Fitting a helical minibinder to methionine–tRNA ligase

This site on methionine–tRNA ligase poses a mixed chemical problem. Lysines and small polar residues lie beside exposed leucines and methionines, so a binder has to accommodate both groups that favor water and groups that avoid it. All structures and outcomes here are computed predictions, not experimental measurements.

The target sequence is: MERINYEDFKKVNLKIATIRSAINIDKSKNLIKLQIDLGTEERQILAGIKQYYKPEDLVGKQIVVVTNLKPATLMGEKSDGMLLAADIDGEPILLNLDKPVPPGTEVK

The starting binder, 87 residues long, is: MTKIEALEKIKELYEESKDDPDALDEFLDKAGKIFVSIDLDDELSDVVDIFLMTAMFYFFMGEDLEELQERYKKFEKARKEYIEKNR

Computed backbone of the complex, before any changes:
């Protein structure tokens, strides 16, 4: 097991976002387009959770997001971040908070 | 663009960028636009969709290179079978 210094972990910016909208991407059975609220800004991210979560069940949910990744464009849509999920054999399980927090709350 | 031409272009774009994770964003942008522009049968569409999504995750995290390589192999197999069937 490779171990890292705390300085390496600090390079990853993790924040809580609130999902404000979730829309299926028509040509994809796997990707959902999310508009997320990070408090001081809103962004779009793409998430590979369509087969496991319905868009209507995602709105209002709070998720953990990596906010300092290089953005990508896929299927004509920009993804400016990535949500974190537990991975069980390729099935993403979203992480829940015990209590709601303000959008943009830092995760460390 | 024909379906065969689209599949060949996606292959070419990936091969041009696969050895540099930082170059995958151009692949994702161009290949994704090709994918949404054509109508593939459900099985082939699923293979391409998952391949592109896996490449996006690898670009973001640098993880699961083995999974990306497996998905590319499945894409290549499906592409070659489609071309053989539709010569």
């Amino acid at each position: 097991m490779e171990r890292i210094n705390y300085e390496d972990f600090k390079k990853v910016n993790l924040k809580i976002a609130t999902i404000r909208s979730a829309i299926n991407i028509d040509k994809s059975k796997n990707l959902i387009k999310l508009q997320i609220d990070l408090g001081t800004e809103e962004r779009q991210i793409l998430a590979g959770i369509k087969q496991y979560y319905k868009p209507e069940d995602l709105v209002g949910k709070q998720i953990v997001v990596v906010t300092n990744l290089k953005p990508a464009t896929l299927m004509g849509e920009k993804s400016d971040g990535m949500l974190l999920a537990a991975d069980i054999d390729g099935e993403p399980i979203l992480l829940n908070l015990d209590k709601p927090v303000p959008p943009g709350t830092e995760v460390k | 663009m024909t379906k065969i031409e689209a599949l060949e272009k996606i292959k070419e774009l990936y091969e041009e960028s696969k050895d540099d994770p930082d170059a995958l964003d151009e692949f994702l942008d161009k290949a994704g636009k090709i994918f949404v522009s054509i109508d593939l049968d459900d099985e082939l569409s699923d293979v391409v969709d998952i391949f592109l999504m896996t490449a996006m995750f690898y670009f973001f995290m640098g993880e699961d290179l083995e999974e990306l390589q497996e998905r590319y192999k499945k894409f290549e197999k499906a592409r070659k079978e489609y071309i053989e069937k539709n010569r």

Each trial mutates the parent, meaning the best binder so far.

Trial 1. Binder Asp22, in helix 2, forms a salt bridge with target Lys70. Is binding gained or reduced with D22E? Result: neither; predicted binding is about the same, and the parent stays. Glutamate keeps the bridge, so its extra length seems to add little.

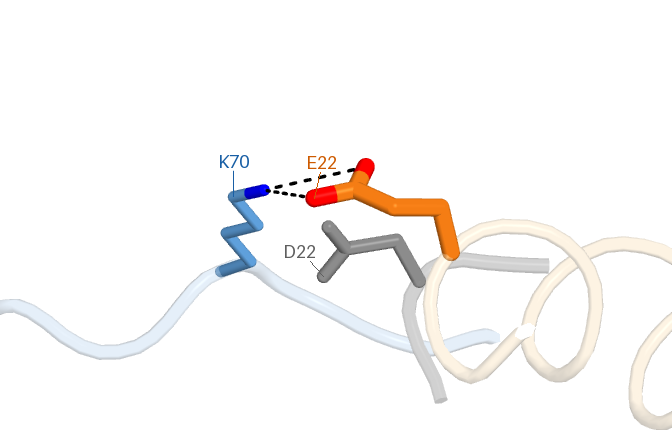
D22E beside target Lys70, with the old side chain gray, the new one orange and the target blue. These views use one predicted model apiece and draw its polar contacts as dashes; a bond that most other predictions lack is treated as absent in the text.

Trial 2. Binder Asp29, also in helix 2, rests against target Thr73, and their backbones share a hydrogen bond. Does D29E improve the fit? Result: yes, predicted binding improves, and this becomes the parent. Glu29 makes the same contacts, so they don't explain the gain. Glutamate's greater preference for helices may contribute.

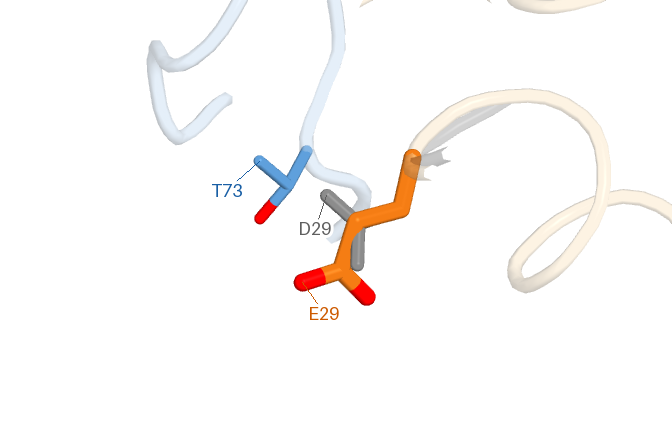
D29E beside target Thr73.

Trial 3. In helix 3, binder Ile50 only grazes target Asn30. Would I50D be a step backward? Result: yes, predicted binding worsens sharply. Asp50 hydrogen-bonds to Asn30 and pairs with target Lys29, but binder Asp46 loses its own bridge to that lysine, and binder Phe57 and Phe60 leave target Met82. The new polar contacts apparently cost more than they return.

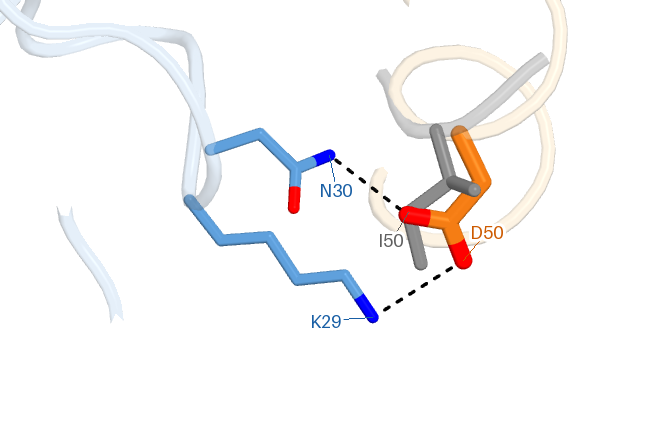
I50D with target Lys29 and Asn30.

Trial 4. Binder Leu52, in helix 3, lies against target Leu74. Does L52Y do anything to binding? Result: yes, it greatly weakens predicted binding. Tyrosine contacts target Met75 instead and hydrogen-bonds to its backbone, while the bonds from binder Glu29 to target Thr73 and binder Asp49 to target Ser28 disappear. The ring is probably too bulky here.

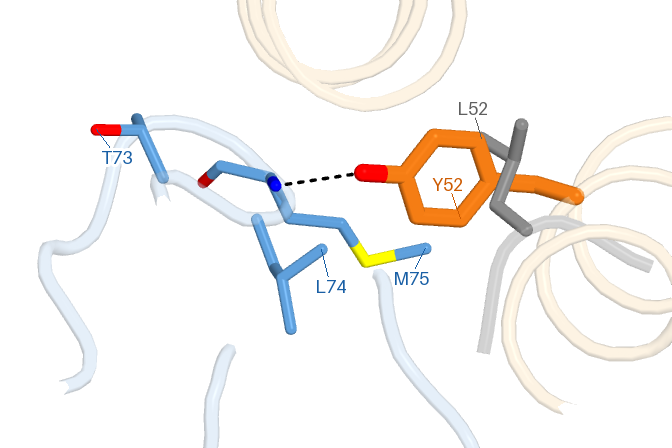
L52Y with target Thr73, Leu74 and Met75.

Trial 5. Next door, binder Met53 covers target Asn30 and Leu31. Is binding gained or reduced with M53D? Result: greatly reduced, in the prediction. Aspartate hydrogen-bonds to Asn30 but gives up Leu31, and the binder shifts, losing its backbone bond to target Thr73 and its salt bridge to target Lys27. A short, charged side chain seems a poor substitute for methionine's nonpolar reach.

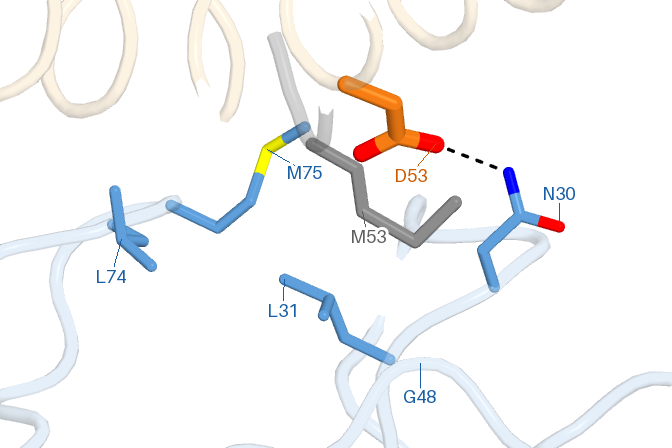
M53D with target Asn30, Leu31 and nearby residues.

Trial 6. Farther along helix 3, binder Phe60 touches target Leu69, Pro71, Ala72, Ser79 and Met82. Does F60M improve complementarity? Result: yes, predicted binding improves, and the mutation is carried forward. Met60 settles against target Ala72, Ser79, Gly81 and Met82, while binder Met61 picks up Leu69. Binder Asp46 also trades target Lys29 for a hydrogen bond to Asn30. A flexible, unbranched chain may follow this surface better than a rigid ring.

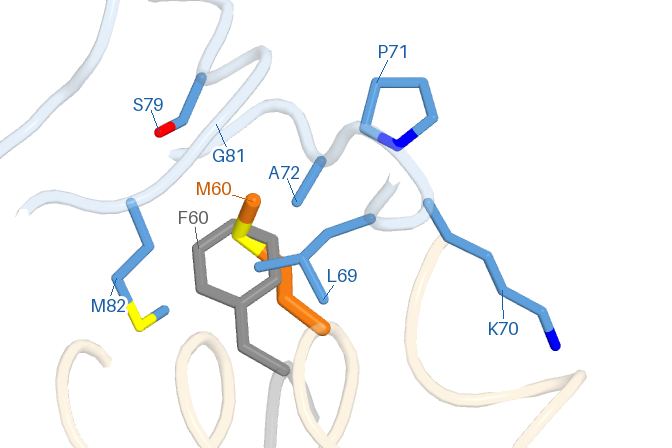
F60M with target residues including Leu69, Ala72, Ser79, Gly81 and Met82.

Trial 7. In the new parent, binder Asp22 still pairs with target Lys70. Would D22E be a step backward now? Result: no, the prediction is more like standing still, and the parent stays. This time Glu22 has no lasting target contact, suggesting that the bridge matters little.

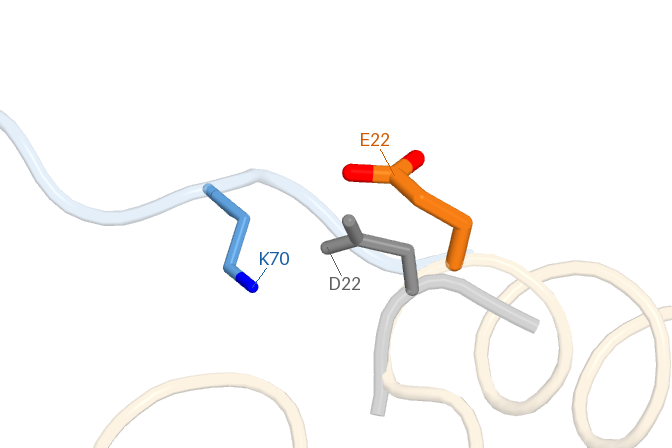
D22E with target Lys70.

Trial 8. Binder Leu28, in helix 2, leans on target Leu74. Does L28Q affect binding at all? Result: yes, predicted binding is far weaker. Glutamine only brushes target Ala72, Thr73 and Leu74, and binder Leu52 loses Leu74 as well. The two binder leucines likely form a hydrophobic cluster with it that a polar amide disrupts.

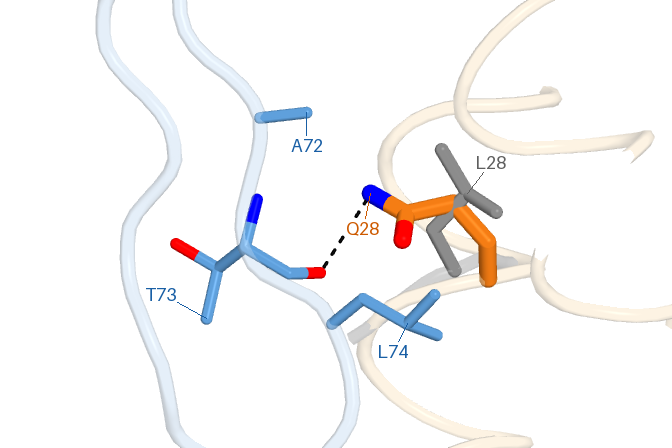
L28Q with target Ala72, Thr73 and Leu74.

Trial 9. A helical turn away, binder Gly32 makes slight contact with target Leu74 and Met75. Is binding gained or reduced with G32D? Result: predicted binding is much reduced. Aspartate presses against both and hydrogen-bonds to the backbone of target Met75 and Gly76. However, binder Leu28 loses Leu74, Asp39 its bridge to target Lys27, and Asp49 its bond to the target Asn30 backbone. Glycine's small size probably lets the helix sit close.

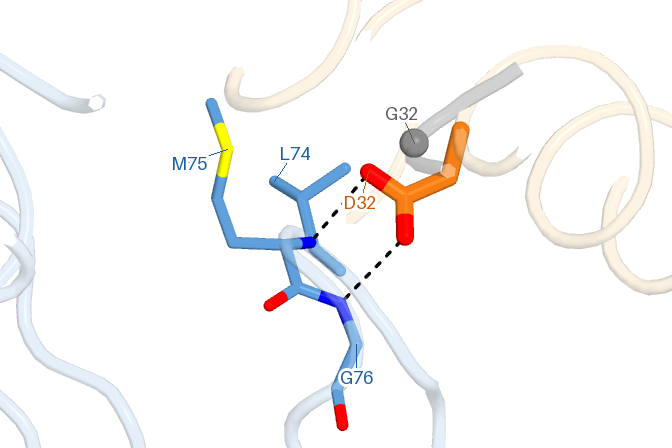
G32D with target Leu74, Met75 and Gly76.

Trial 10. Binder Asp49, in helix 3, hydrogen-bonds to target Ser28 and Asn30 and to the backbone of Lys29 and Asn30. Does D49E improve the fit? Result: no, predicted binding worsens. Glutamate keeps those bonds and reaches target Met75, but binder Leu28 and Met56 lose target Leu74 and Leu46, respectively. Fitting a longer acid into the same network may disturb packing elsewhere.

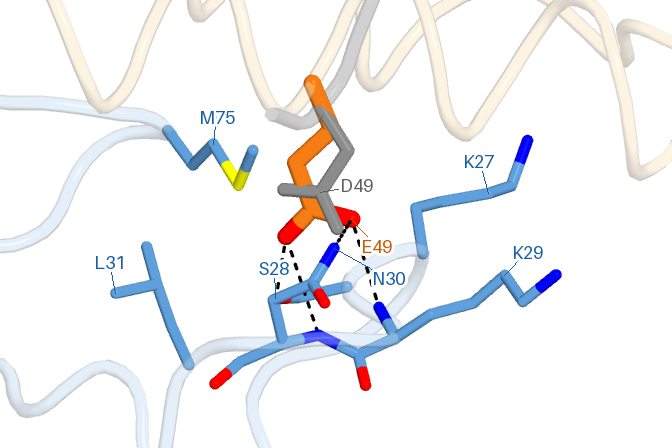
D49E with target residues including Ser28, Lys29, Asn30 and Met75.

Trial 11. Early in helix 3, binder Asp42 scarcely reaches target Lys29. Would D42N set the binder back? Result: no, predicted binding holds about level, and the parent is retained. Asparagine makes the same faint contact, so the charge appears dispensable.

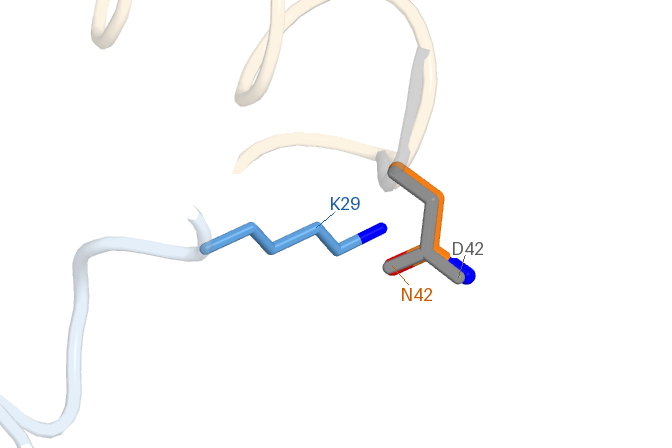
D42N beside target Lys29.

Trial 12. Binder Phe57, in helix 3, sits against target Met82. Does F57N do anything to binding? Result: not really, it is predicted to be neutral, and Phe57 stays. Asparagine only skims Met82, possibly at little cost because binder Met60 also covers that residue.

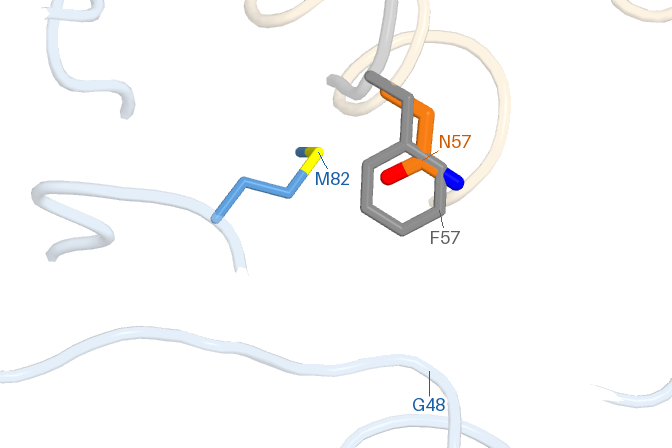
F57N with target Gly48 and Met82.

Trial 13. Binder Phe59, in the same helix, lies across target Lys70 and Ala72. Is binding gained or reduced with F59Q? Result: reduced, as modelled. Glutamine makes only glancing contacts, while binder Met60 loses target Met82 and binder Met61 loses target Leu69. The ring may help seat this whole stretch of helix.

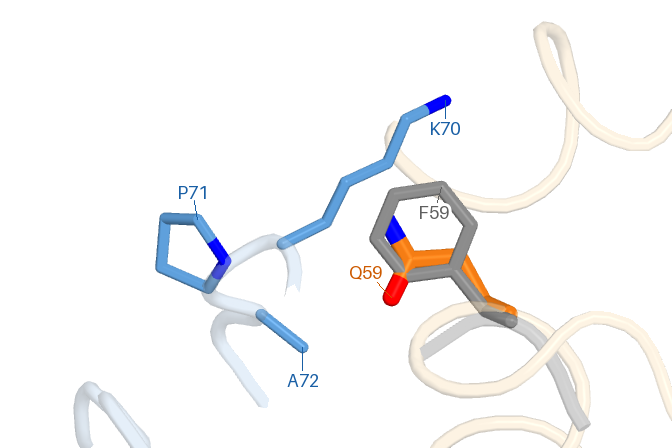
F59Q with target Lys70, Pro71 and Ala72.

Trial 14. Binder Lys33, in helix 2, has no consistent contact with the target. Does K33D improve complementarity? Result: yes, predicted binding improves, and this becomes the parent. Asp33 merely grazes target Gly76, too little to explain the gain. Reversing the charge may suit this lysine-rich site at longer range.

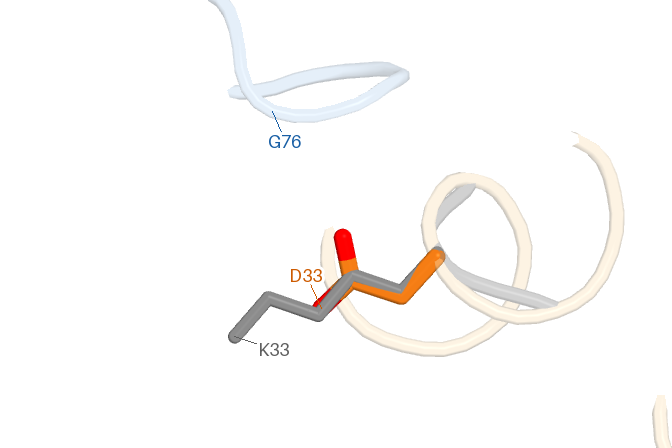
K33D beside target Gly76.

Trial 15. Binder Phe59 still rests on target Lys70 and Ala72. Would F59Y be a step backward? Result: no, predicted binding hardly moves, and the parent stays. Tyrosine preserves both contacts. Set beside the glutamine result, this suggests that the ring is what counts.

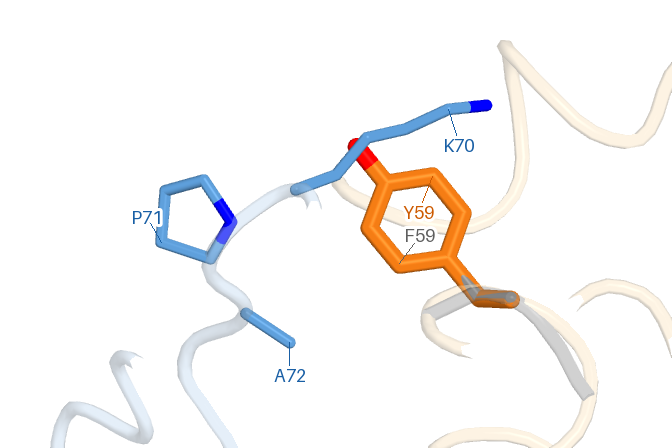
F59Y with target Lys70, Pro71 and Ala72.

Trial 16. Binder Met60 contacts target Ala72, Ser79, Gly81 and Met82. Does M60D change binding at all? Result: yes, predicted binding falls steeply. Aspartate finds no stable partner, and binder Phe59 loses target Lys70, although binder Phe57 gains target Leu31. The acid is probably too short and too costly to remove from water.

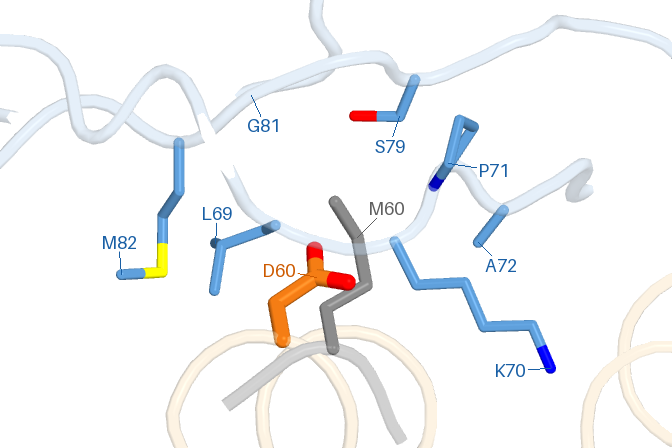
M60D with target residues including Lys70, Ala72, Ser79, Gly81 and Met82.

Trial 17. The parent's Met60 occupies that same patch, between target Ala72 and Met82. Is binding gained or reduced with M60L? Result: predicted binding is reduced. Leucine only brushes target Leu69, Lys70 and Ala72. Binder Phe57 again gains target Leu31, but binder Asp46, Met56 and Phe59 lose contacts with target Asn30, Ala72 and Lys70, respectively. Hydrophobicity alone seems insufficient, as branched leucine likely lacks methionine's reach.

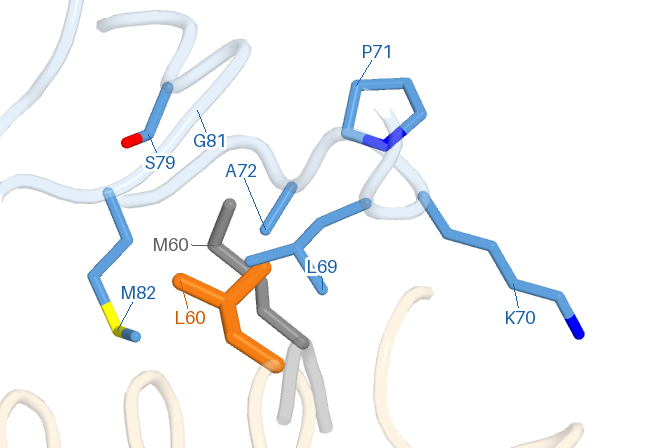
M60L with target residues including Leu69, Lys70, Ala72 and Met82.

The best design overall carries D29E/K33D/F60M and is predicted to bind far better than the start, with a confidently modelled interface.

Its sequence is: MTKIEALEKIKELYEESKDDPDALDEFLEKAGDIFVSIDLDDELSDVVDIFLMTAMFYFMMGEDLEELQERYKKFEKARKEYIEKNR

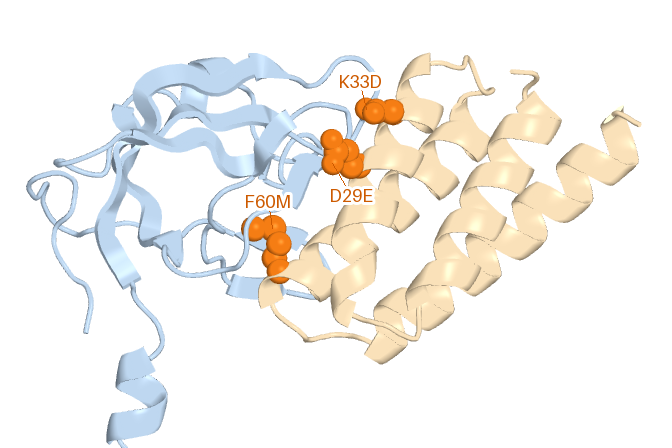
The final complex, with the target pale blue, the binder pale orange and the D29E/K33D/F60M side chains as orange spheres.

So what does this target want? Along its hydrophobic surface, the predictions favor nonpolar side chains of the right shape: binder Leu52 on target Leu74, Met53 on target Leu31, an aromatic ring at position 59 on target Lys70 and Ala72, and Met60 reaching target Ser79, Gly81 and Met82. They also favor keeping binder Gly32 and Leu28, although neither is a steady contact in the final model. Binder Phe35, Val36, Met56 and Met61 add packing but are untested by mutation.

At the polar loop, the predictions favor a short aspartate at binder position 49, bonded to target Ser28, Lys29 and Asn30. In the final model, binder Asp39, Asp42 and Asp46 flank it, meeting target Lys27, Lys29 and Asn30, respectively, though position 42 accepts asparagine. On binder helix 2, glutamate is preferred at position 29, whose backbone bonds to target Thr73, and aspartate beats lysine at 33. Binder positions 22 and 57 tolerate the mutations tried.

The predictions argue against aspartate at binder positions 32, 50, 53 and 60, glutamine at 28 and 59, extra bulk at 49 and 52, and leucine at 60. Several of these add hydrogen bonds and still fare worse, so weigh each new contact against what the rest of the interface gives up.